Biochemist: The target is a DUF721 domain-containing protein from the unclassified Parcubacteria group.

Target sequence: MLRSLTPDLNRLIRRLNLFEKIEERRVLKKTEAVLAELAGADRISSLKVRPLSCKKGVLLIWCEDSSTAHYLKSNEGRIKNAARVERVRYIS

Starting minibinder: SIREILESERQEIYALLAPALRSMEEFQQQQQQQQQESEEAEEEEERIFDNILYLLEQLEEVNAELAA

The predicted pose of the binder on its target:
């Protein structure tokens, strides 16, 4: 992903501790996209969810209630595939 | 040529990334010297970071076109 940068730019990104932050933000953006698709696919226009973080391959998603968390868990394979994460946790 | 245009765009993105990363470096150094966190500081850091992320996304698109 960052392999196309010049050596100087890559060194600076790593020194500033930005590599992990950049990768986390990319995961969160991909998660937002797949959550929007799941909301549209279920015809629920007000799915209340928010991806919060991704640390060490664990994606944390806030859900408004347990029924929302259950719905996302039944579609966890799509979420893991789209965001390329190992594990998903749901909190409310 | 399309390839020459894309390679020029890639160089322009590199030229924009350098000062954006320098801005983040200067910001982080200022925050460490002041040892202070605030909403304004978080907002400024987020703006600098969003610019870096945008430029990296543009770079990915250019590299994908070059690889095609």
């Amino acid at each position: 992903m960052l392999r196309s940068l010049t050596p100087d730019l890559n060194r600076l990104i790593r020194r500033l501790n930005l590599f992990e932050k950049i990768e986390e933000r990319r995961v969160l953006k991909k998660t937002e996209a797949v959550l929007a698709e799941l909301a549209g696919a279920d015809r629920i226009s007000s799915l209340k969810v928010r991806p919060l973080s991704c640390k060490k391959g664990v994606l944390l998603i806030w859900c408004e209630d347990s029924s929302t968390a259950h719905y996302l868990k039944s579609n966890e394979g799509r979420i893991k595939n789209a965001a390329r994460v190992e594990r998903v946790r749901y909190i409310s | 040529s399309i390839r020459e245009i894309l390679e020029s765009e890639r160089q322009e993105i590199y030229a924009l990334l350098a000062p954006a990363l320098r801005s983040m470096e200067e910001f982080q150094q200022q925050q460490q010297q002041q040892q202070q966190e605030s909403e304004e500081a978080e907002e400024e850091e987020e703006r600098i970071f969003d610019n870096i992320l945008y430029l990296l996304e543009q770079l990915e698109e250019v590299n994908a076109e070059l690889a095609a």

All structures and binding effects here are computed, with none measured experimentally.

In the binder's second helix, Phe49 touches target Leu18, Lys21, Ile22 and Arg25, while Asp50 forms a salt bridge with that arginine. What is the expected outcome of Phe49Leu with Asp50Ser?

Structural biologist: Probably diminished binding, so the starting design stays. No reliable bound arrangement emerges. Losing the salt bridge may contribute, but this candidate cannot separate the mutations.

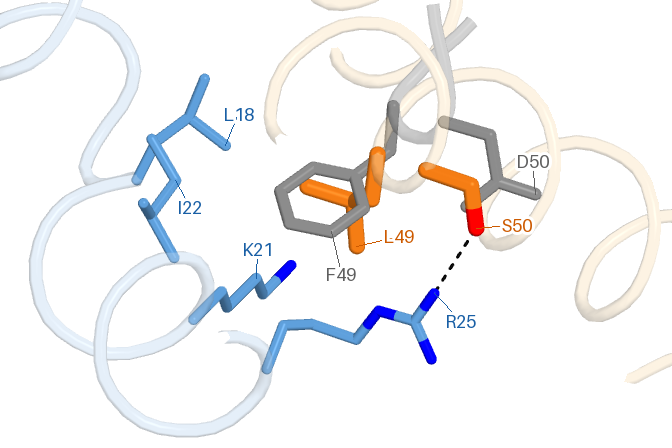
Phe49Leu and Asp50Ser, with old side chains gray and new ones orange, beside target Leu18, Lys21, Ile22 and Arg25 in blue. Each close-up shows one of several predicted models, with close polar atoms joined by dashes; some don't hold up in repeat predictions, and the text doesn't count them.

Biochemist: The binder's first-helix Glu25 pairs with target Arg15 and touches Leu16; its second-helix Leu56 meets target Leu5 and Ile22. How does Glu25Ile with Leu56Val compare with the start?

Structural biologist: It probably underperforms by a wide margin. Its placement is uncertain, though removing a charge pair while shortening a hydrophobic side chain could loosen both helices' hold.

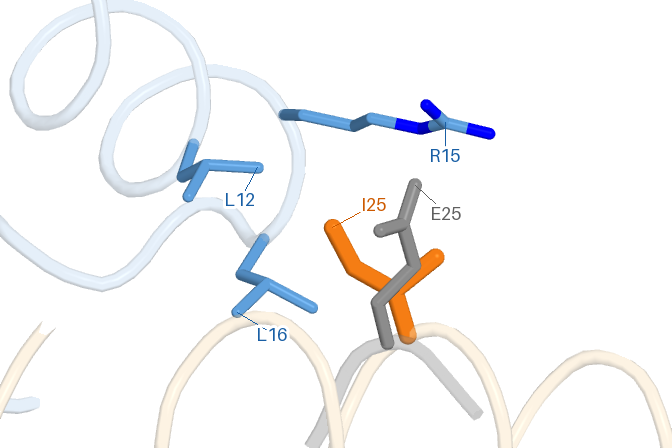
Glu25Ile beside target Leu12, Arg15 and Leu16.

Biochemist: The binder's first-helix Leu21 nestles against target Leu9, Leu12 and Ile13, and its second-helix Asn63 hydrogen-bonds to target Ser4. Does Leu21Met with Asn63Gln improve recognition?

Structural biologist: No, predicted recognition worsens, with no convincing complex. Both replacements are longer and more flexible, which may spoil the fit.

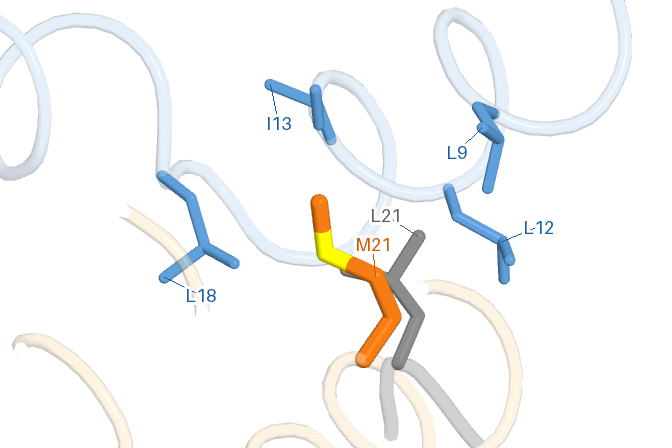
Leu21Met beside target Leu9, Leu12, Ile13 and Leu18.

Biochemist: In the binder's first helix, Tyr14 hydrogen-bonds to the target's Ser4 backbone and touches Thr6 and Leu9. What should Tyr14Gln do?

Structural biologist: Probably leave binding about unchanged, so tyrosine stays. Glutamine keeps only the Leu9 contact, suggesting that the ring and its hydrogen bond are dispensable.

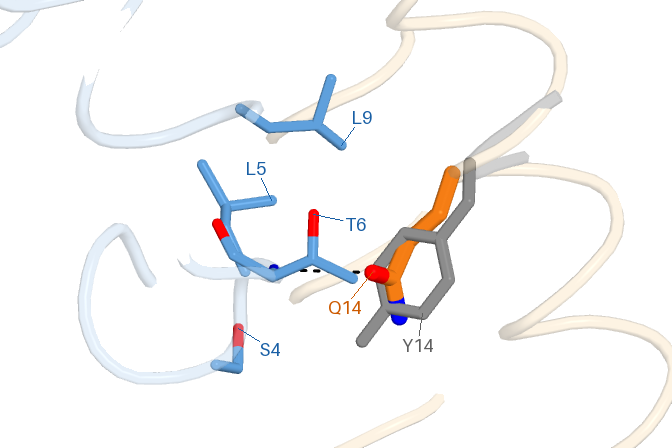
Tyr14Gln beside target Ser4, Leu5, Thr6 and Leu9.

Biochemist: Binder Leu21 and Phe49 cover the target's hydrophobic patches around Ile13 and Ile22. How does Leu21Val with Phe49Glu compare with the best design so far?

Structural biologist: It probably underperforms, and its contacts cannot be assigned reliably. Valine may reach too little of its patch, or glutamate may bring charge too near nonpolar residues.

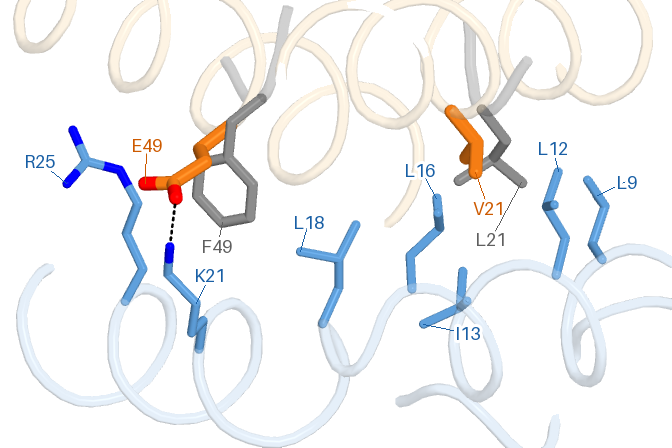
Leu21Val and Phe49Glu beside target Leu9, Leu12, Ile13, Leu18, Lys21 and Arg25.

Biochemist: Does Phe49Tyr, adding a hydroxyl to the ring against target Leu18 and Ile22, improve recognition?

Structural biologist: No, recognition is predicted to worsen. There is no dependable bound structure, but the hydroxyl may crowd the site or be costly to bury.

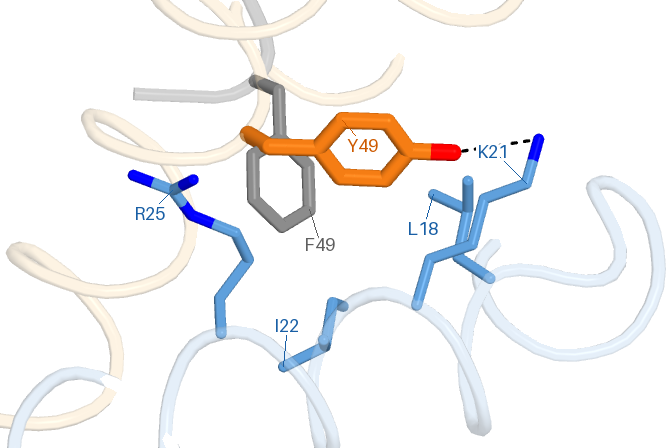
Phe49Tyr beside target Leu18, Lys21, Ile22 and Arg25.

Biochemist: Binder Tyr14 bonds to the target's Ser4 backbone, and Glu25 pairs with target Arg15. What is expected from Tyr14Val with Glu25Ser?

Structural biologist: Probably weaker binding, without a clear docking position. Since position 14 tolerates glutamine, I suspect the lost salt bridge, although valine also suits helices poorly.

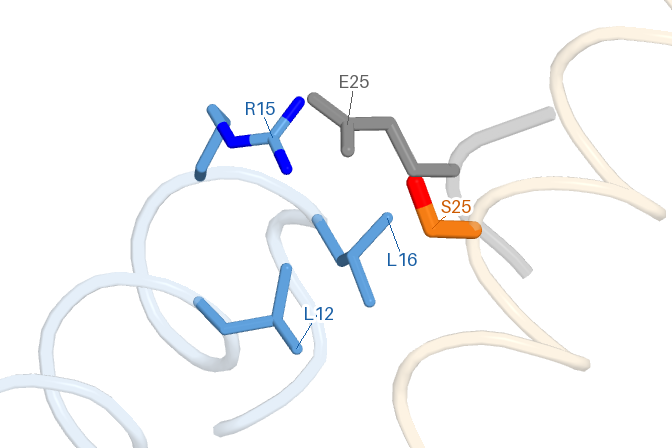
Glu25Ser beside target Leu12, Arg15 and Leu16.

Biochemist: How does Phe49Leu alone, replacing the ring against target Leu18, Lys21, Ile22 and Arg25, compare with the start?

Structural biologist: It probably outperforms it, and becomes the best design so far. Leu49 keeps only the Lys21 contact, but binder Ile52 gains target Ile22, binder Leu53 gains Arg26, and binder Leu59 moves from Leu5 to Ser4. Binder Glu46 and Glu57 lose their salt bridges to target Arg25 and Lys29. A smaller side chain may let the helix settle better. This also implicates Asp50Ser in the first candidate's setback.

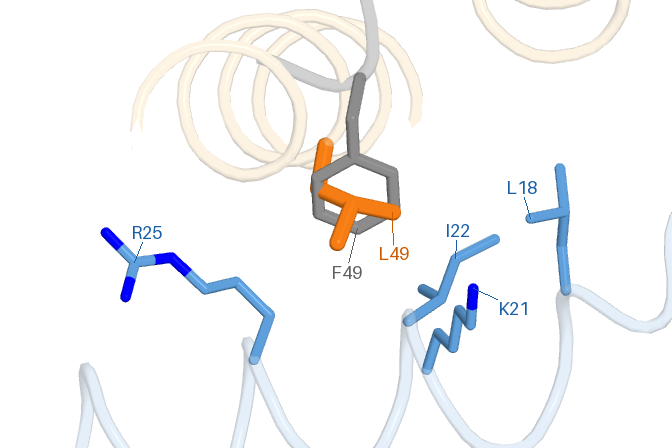
Phe49Leu beside target Leu18, Lys21, Ile22 and Arg25.

Biochemist: With Leu49 carried forward, binder Tyr14 still meets target Ser4, Thr6 and Leu9. Does Tyr14His improve recognition?

Structural biologist: No, predicted recognition is essentially unaffected, and tyrosine stays. Histidine touches Thr6 and Leu9 and shifts the hydrogen bond to Thr6's backbone, apparently an even trade.

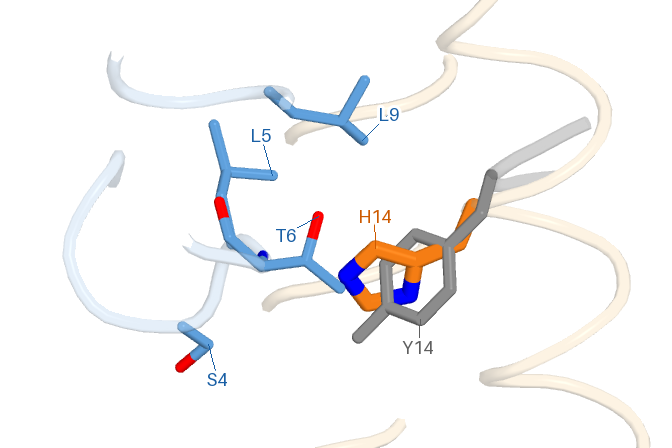
Tyr14His beside target Ser4, Leu5, Thr6 and Leu9.

Biochemist: The binder's first-helix Gln28 rests on target Leu16 and hydrogen-bonds to its backbone. What is the likely outcome of Gln28Asp?

Structural biologist: Probably diminished binding. Aspartate only grazes target Leu16 and Lys21. It is shorter and cannot donate a hydrogen bond to a backbone carbonyl, which may explain the decline.

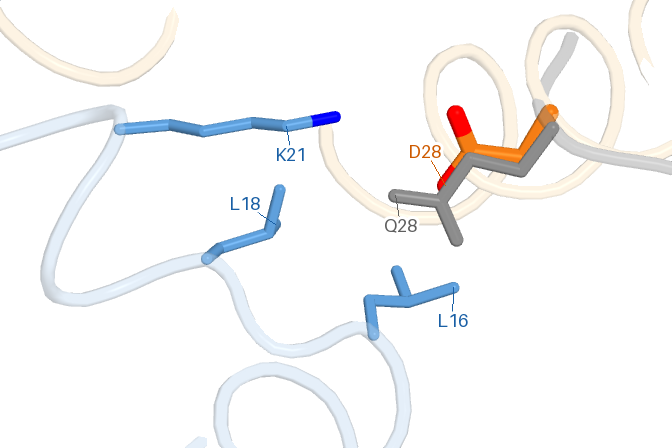
Gln28Asp beside target Leu16, Leu18 and Lys21.

Biochemist: On that same helix, Ala18 hardly reaches target Leu9, while Gln28 bonds to target Leu16. How does Ala18Phe with Gln28Leu fare against the best design so far?

Structural biologist: It probably falls short. Phe18 contacts target Asp8 and Leu9, Leu28 switches to target Lys21, and binder Leu59 leaves Ser4. Losing the Leu16 hydrogen bond again is a plausible cause, though phenylalanine may contribute.

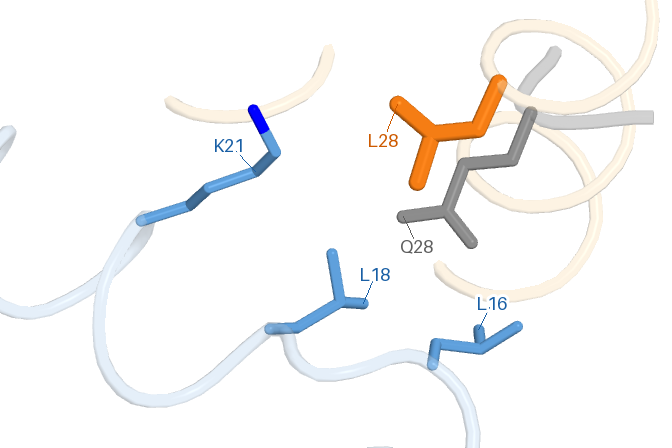
Gln28Leu beside target Leu16, Leu18 and Lys21.

Biochemist: Binder Ala18 skims target Leu9, and Leu59, late in the second helix, lies against target Ser4. Does Ala18Leu with Leu59Asn improve recognition?

Structural biologist: Yes, predicted recognition improves, and both are kept. Binder Leu18 packs against Leu9, while Asn59 hydrogen-bonds to Ser4's backbone and side chain. Fuller hydrophobic packing and a polar partner for the loop could each help; neither is isolated.

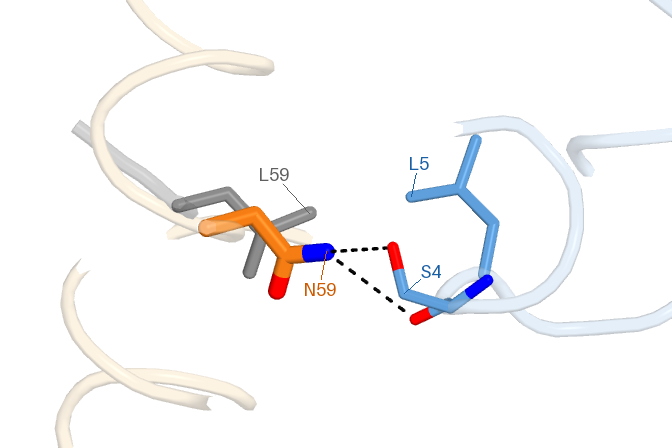
Leu59Asn beside target Ser4 and Leu5.

Biochemist: The binder's second-helix Leu53 lies along target Arg25 and Arg26. What should we expect from Leu53Thr?

Structural biologist: Probably weaker binding, so leucine stays. Threonine retains only Arg26, although binder Glu60 gains a salt bridge to it. Leucine presumably covers the arginines' hydrocarbon stems better and supports the helix better.

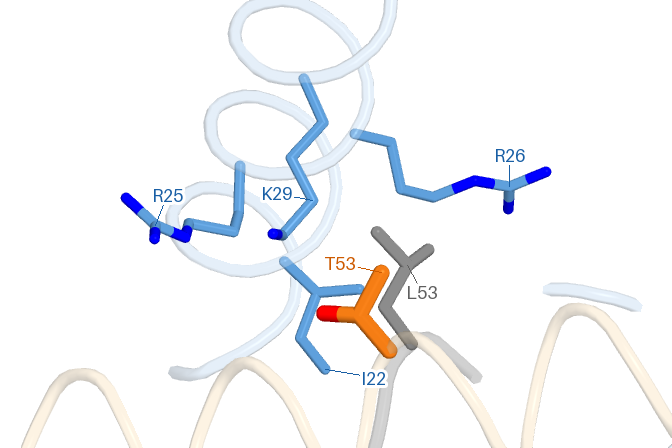
Leu53Thr beside target Ile22, Arg25, Arg26 and Lys29.

Biochemist: Glu46, in the binder's second helix, now touches target Arg25 without a salt bridge. How does Glu46Ile compare with the best design so far?

Structural biologist: It probably outperforms it, and is carried forward. Ile46 only brushes Arg25, but binder Leu49 now packs against that arginine, so the benefit may be indirect.

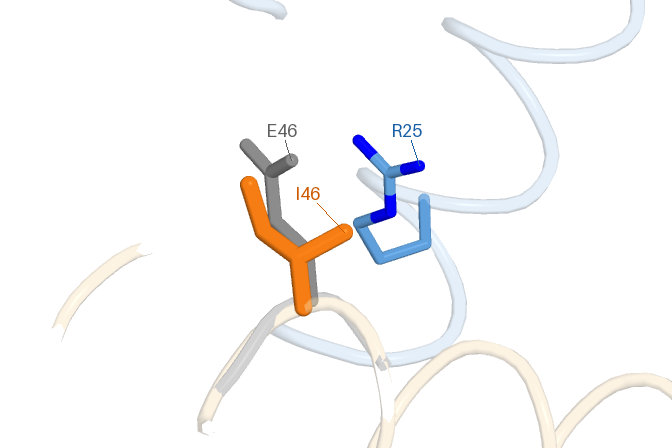
Glu46Ile beside target Arg25.

Biochemist: Binder Leu56 contacts target Leu5 and Ile22, while neighboring Glu57 scarcely reaches target Arg26. Does Leu56Val with Glu57Asp improve recognition?

Structural biologist: No, modeled recognition is about the same, and neither is kept. Val56 meets target Met1 instead, Asp57 forms a salt bridge with Arg26, and binder Asn59 gains Leu5. These gains may offset the lost packing.

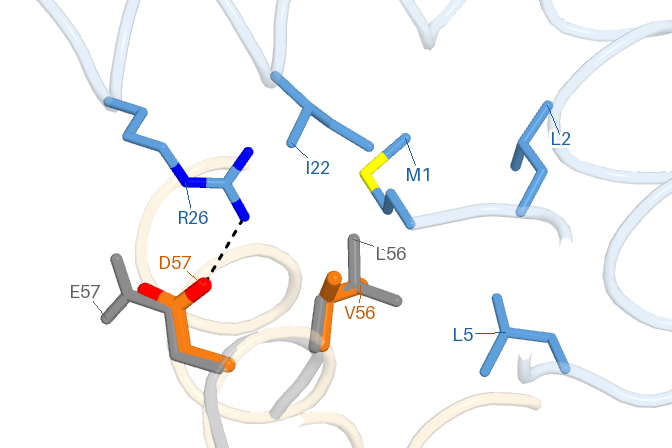
Leu56Val and Glu57Asp beside target Met1, Leu5, Ile22 and Arg26.

Biochemist: Binder Ile46 makes only glancing contact with target Arg25. What is the expected outcome of Ile46Pro?

Structural biologist: Probably diminished binding, so isoleucine stays. Proline also grazes Arg25, but binder Leu49 loses that arginine, while binder Asp50 gains a salt bridge to target Lys29. Lacking a backbone amide hydrogen, proline may distort the helix.

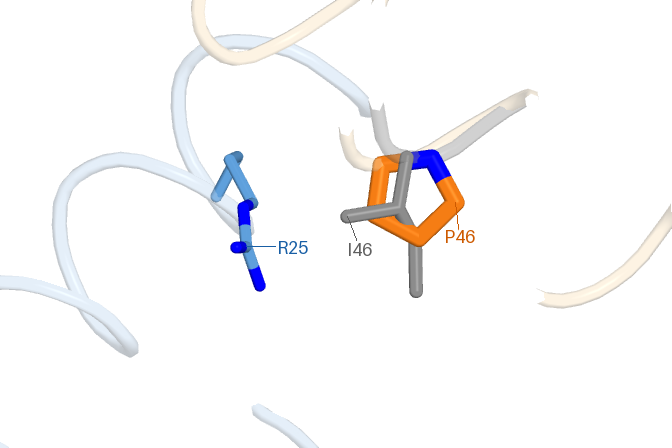
Ile46Pro beside target Arg25.

Biochemist: Which design is best overall?

Structural biologist: The one carrying Ala18Leu, Glu46Ile, Phe49Leu and Leu59Asn. It is predicted to be far better than the start, with a confidently modeled interface.

Final sequence: SIREILESERQEIYALLLPALRSMEEFQQQQQQQQQESEEAEEEEIRILDNILYLLEQNEEVNAELAA

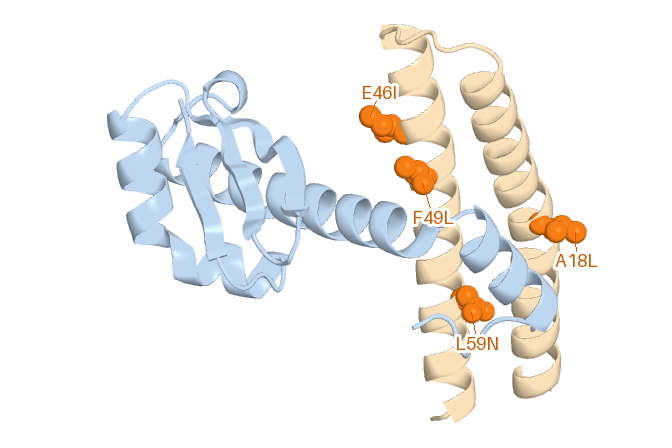
The final complex, with the target pale blue, the binder pale orange and the side chains that differ from the start as orange spheres.

Biochemist: What does this target want from a binder?

Structural biologist: The predictions favor a hydrophobic face with polar partners at its edges. On the binder's first helix, Leu17, Leu18, Leu21 and Met24 cover the target's nonpolar strip from Leu5 to Leu18. Beside them, Glu25 supplies an acid for target Arg15, and Gln28 a hydrogen-bond donor for the target's Leu16 backbone. Position 14 accepts tyrosine, histidine or glutamine.

On the second helix, they favor isoleucine at 46 and leucine at 49 and 53, near the stems of target Lys21, Arg25 and Arg26, with binder Ile52 and Leu56 covering target Ile22. Binder Glu45 and Asp50 pair with target Lys21 and Arg25, while the amides of Asn59 and Asn63 bond to target Ser4.

They disfavor aromatic rings at 49, serine at 50, aspartate at 28, threonine at 53 and proline at 46. Replacing Leu21 or Glu25 also looks risky, though that evidence comes only from paired mutations. An extra salt bridge does not guarantee better predicted binding, especially when packing is lost along the way.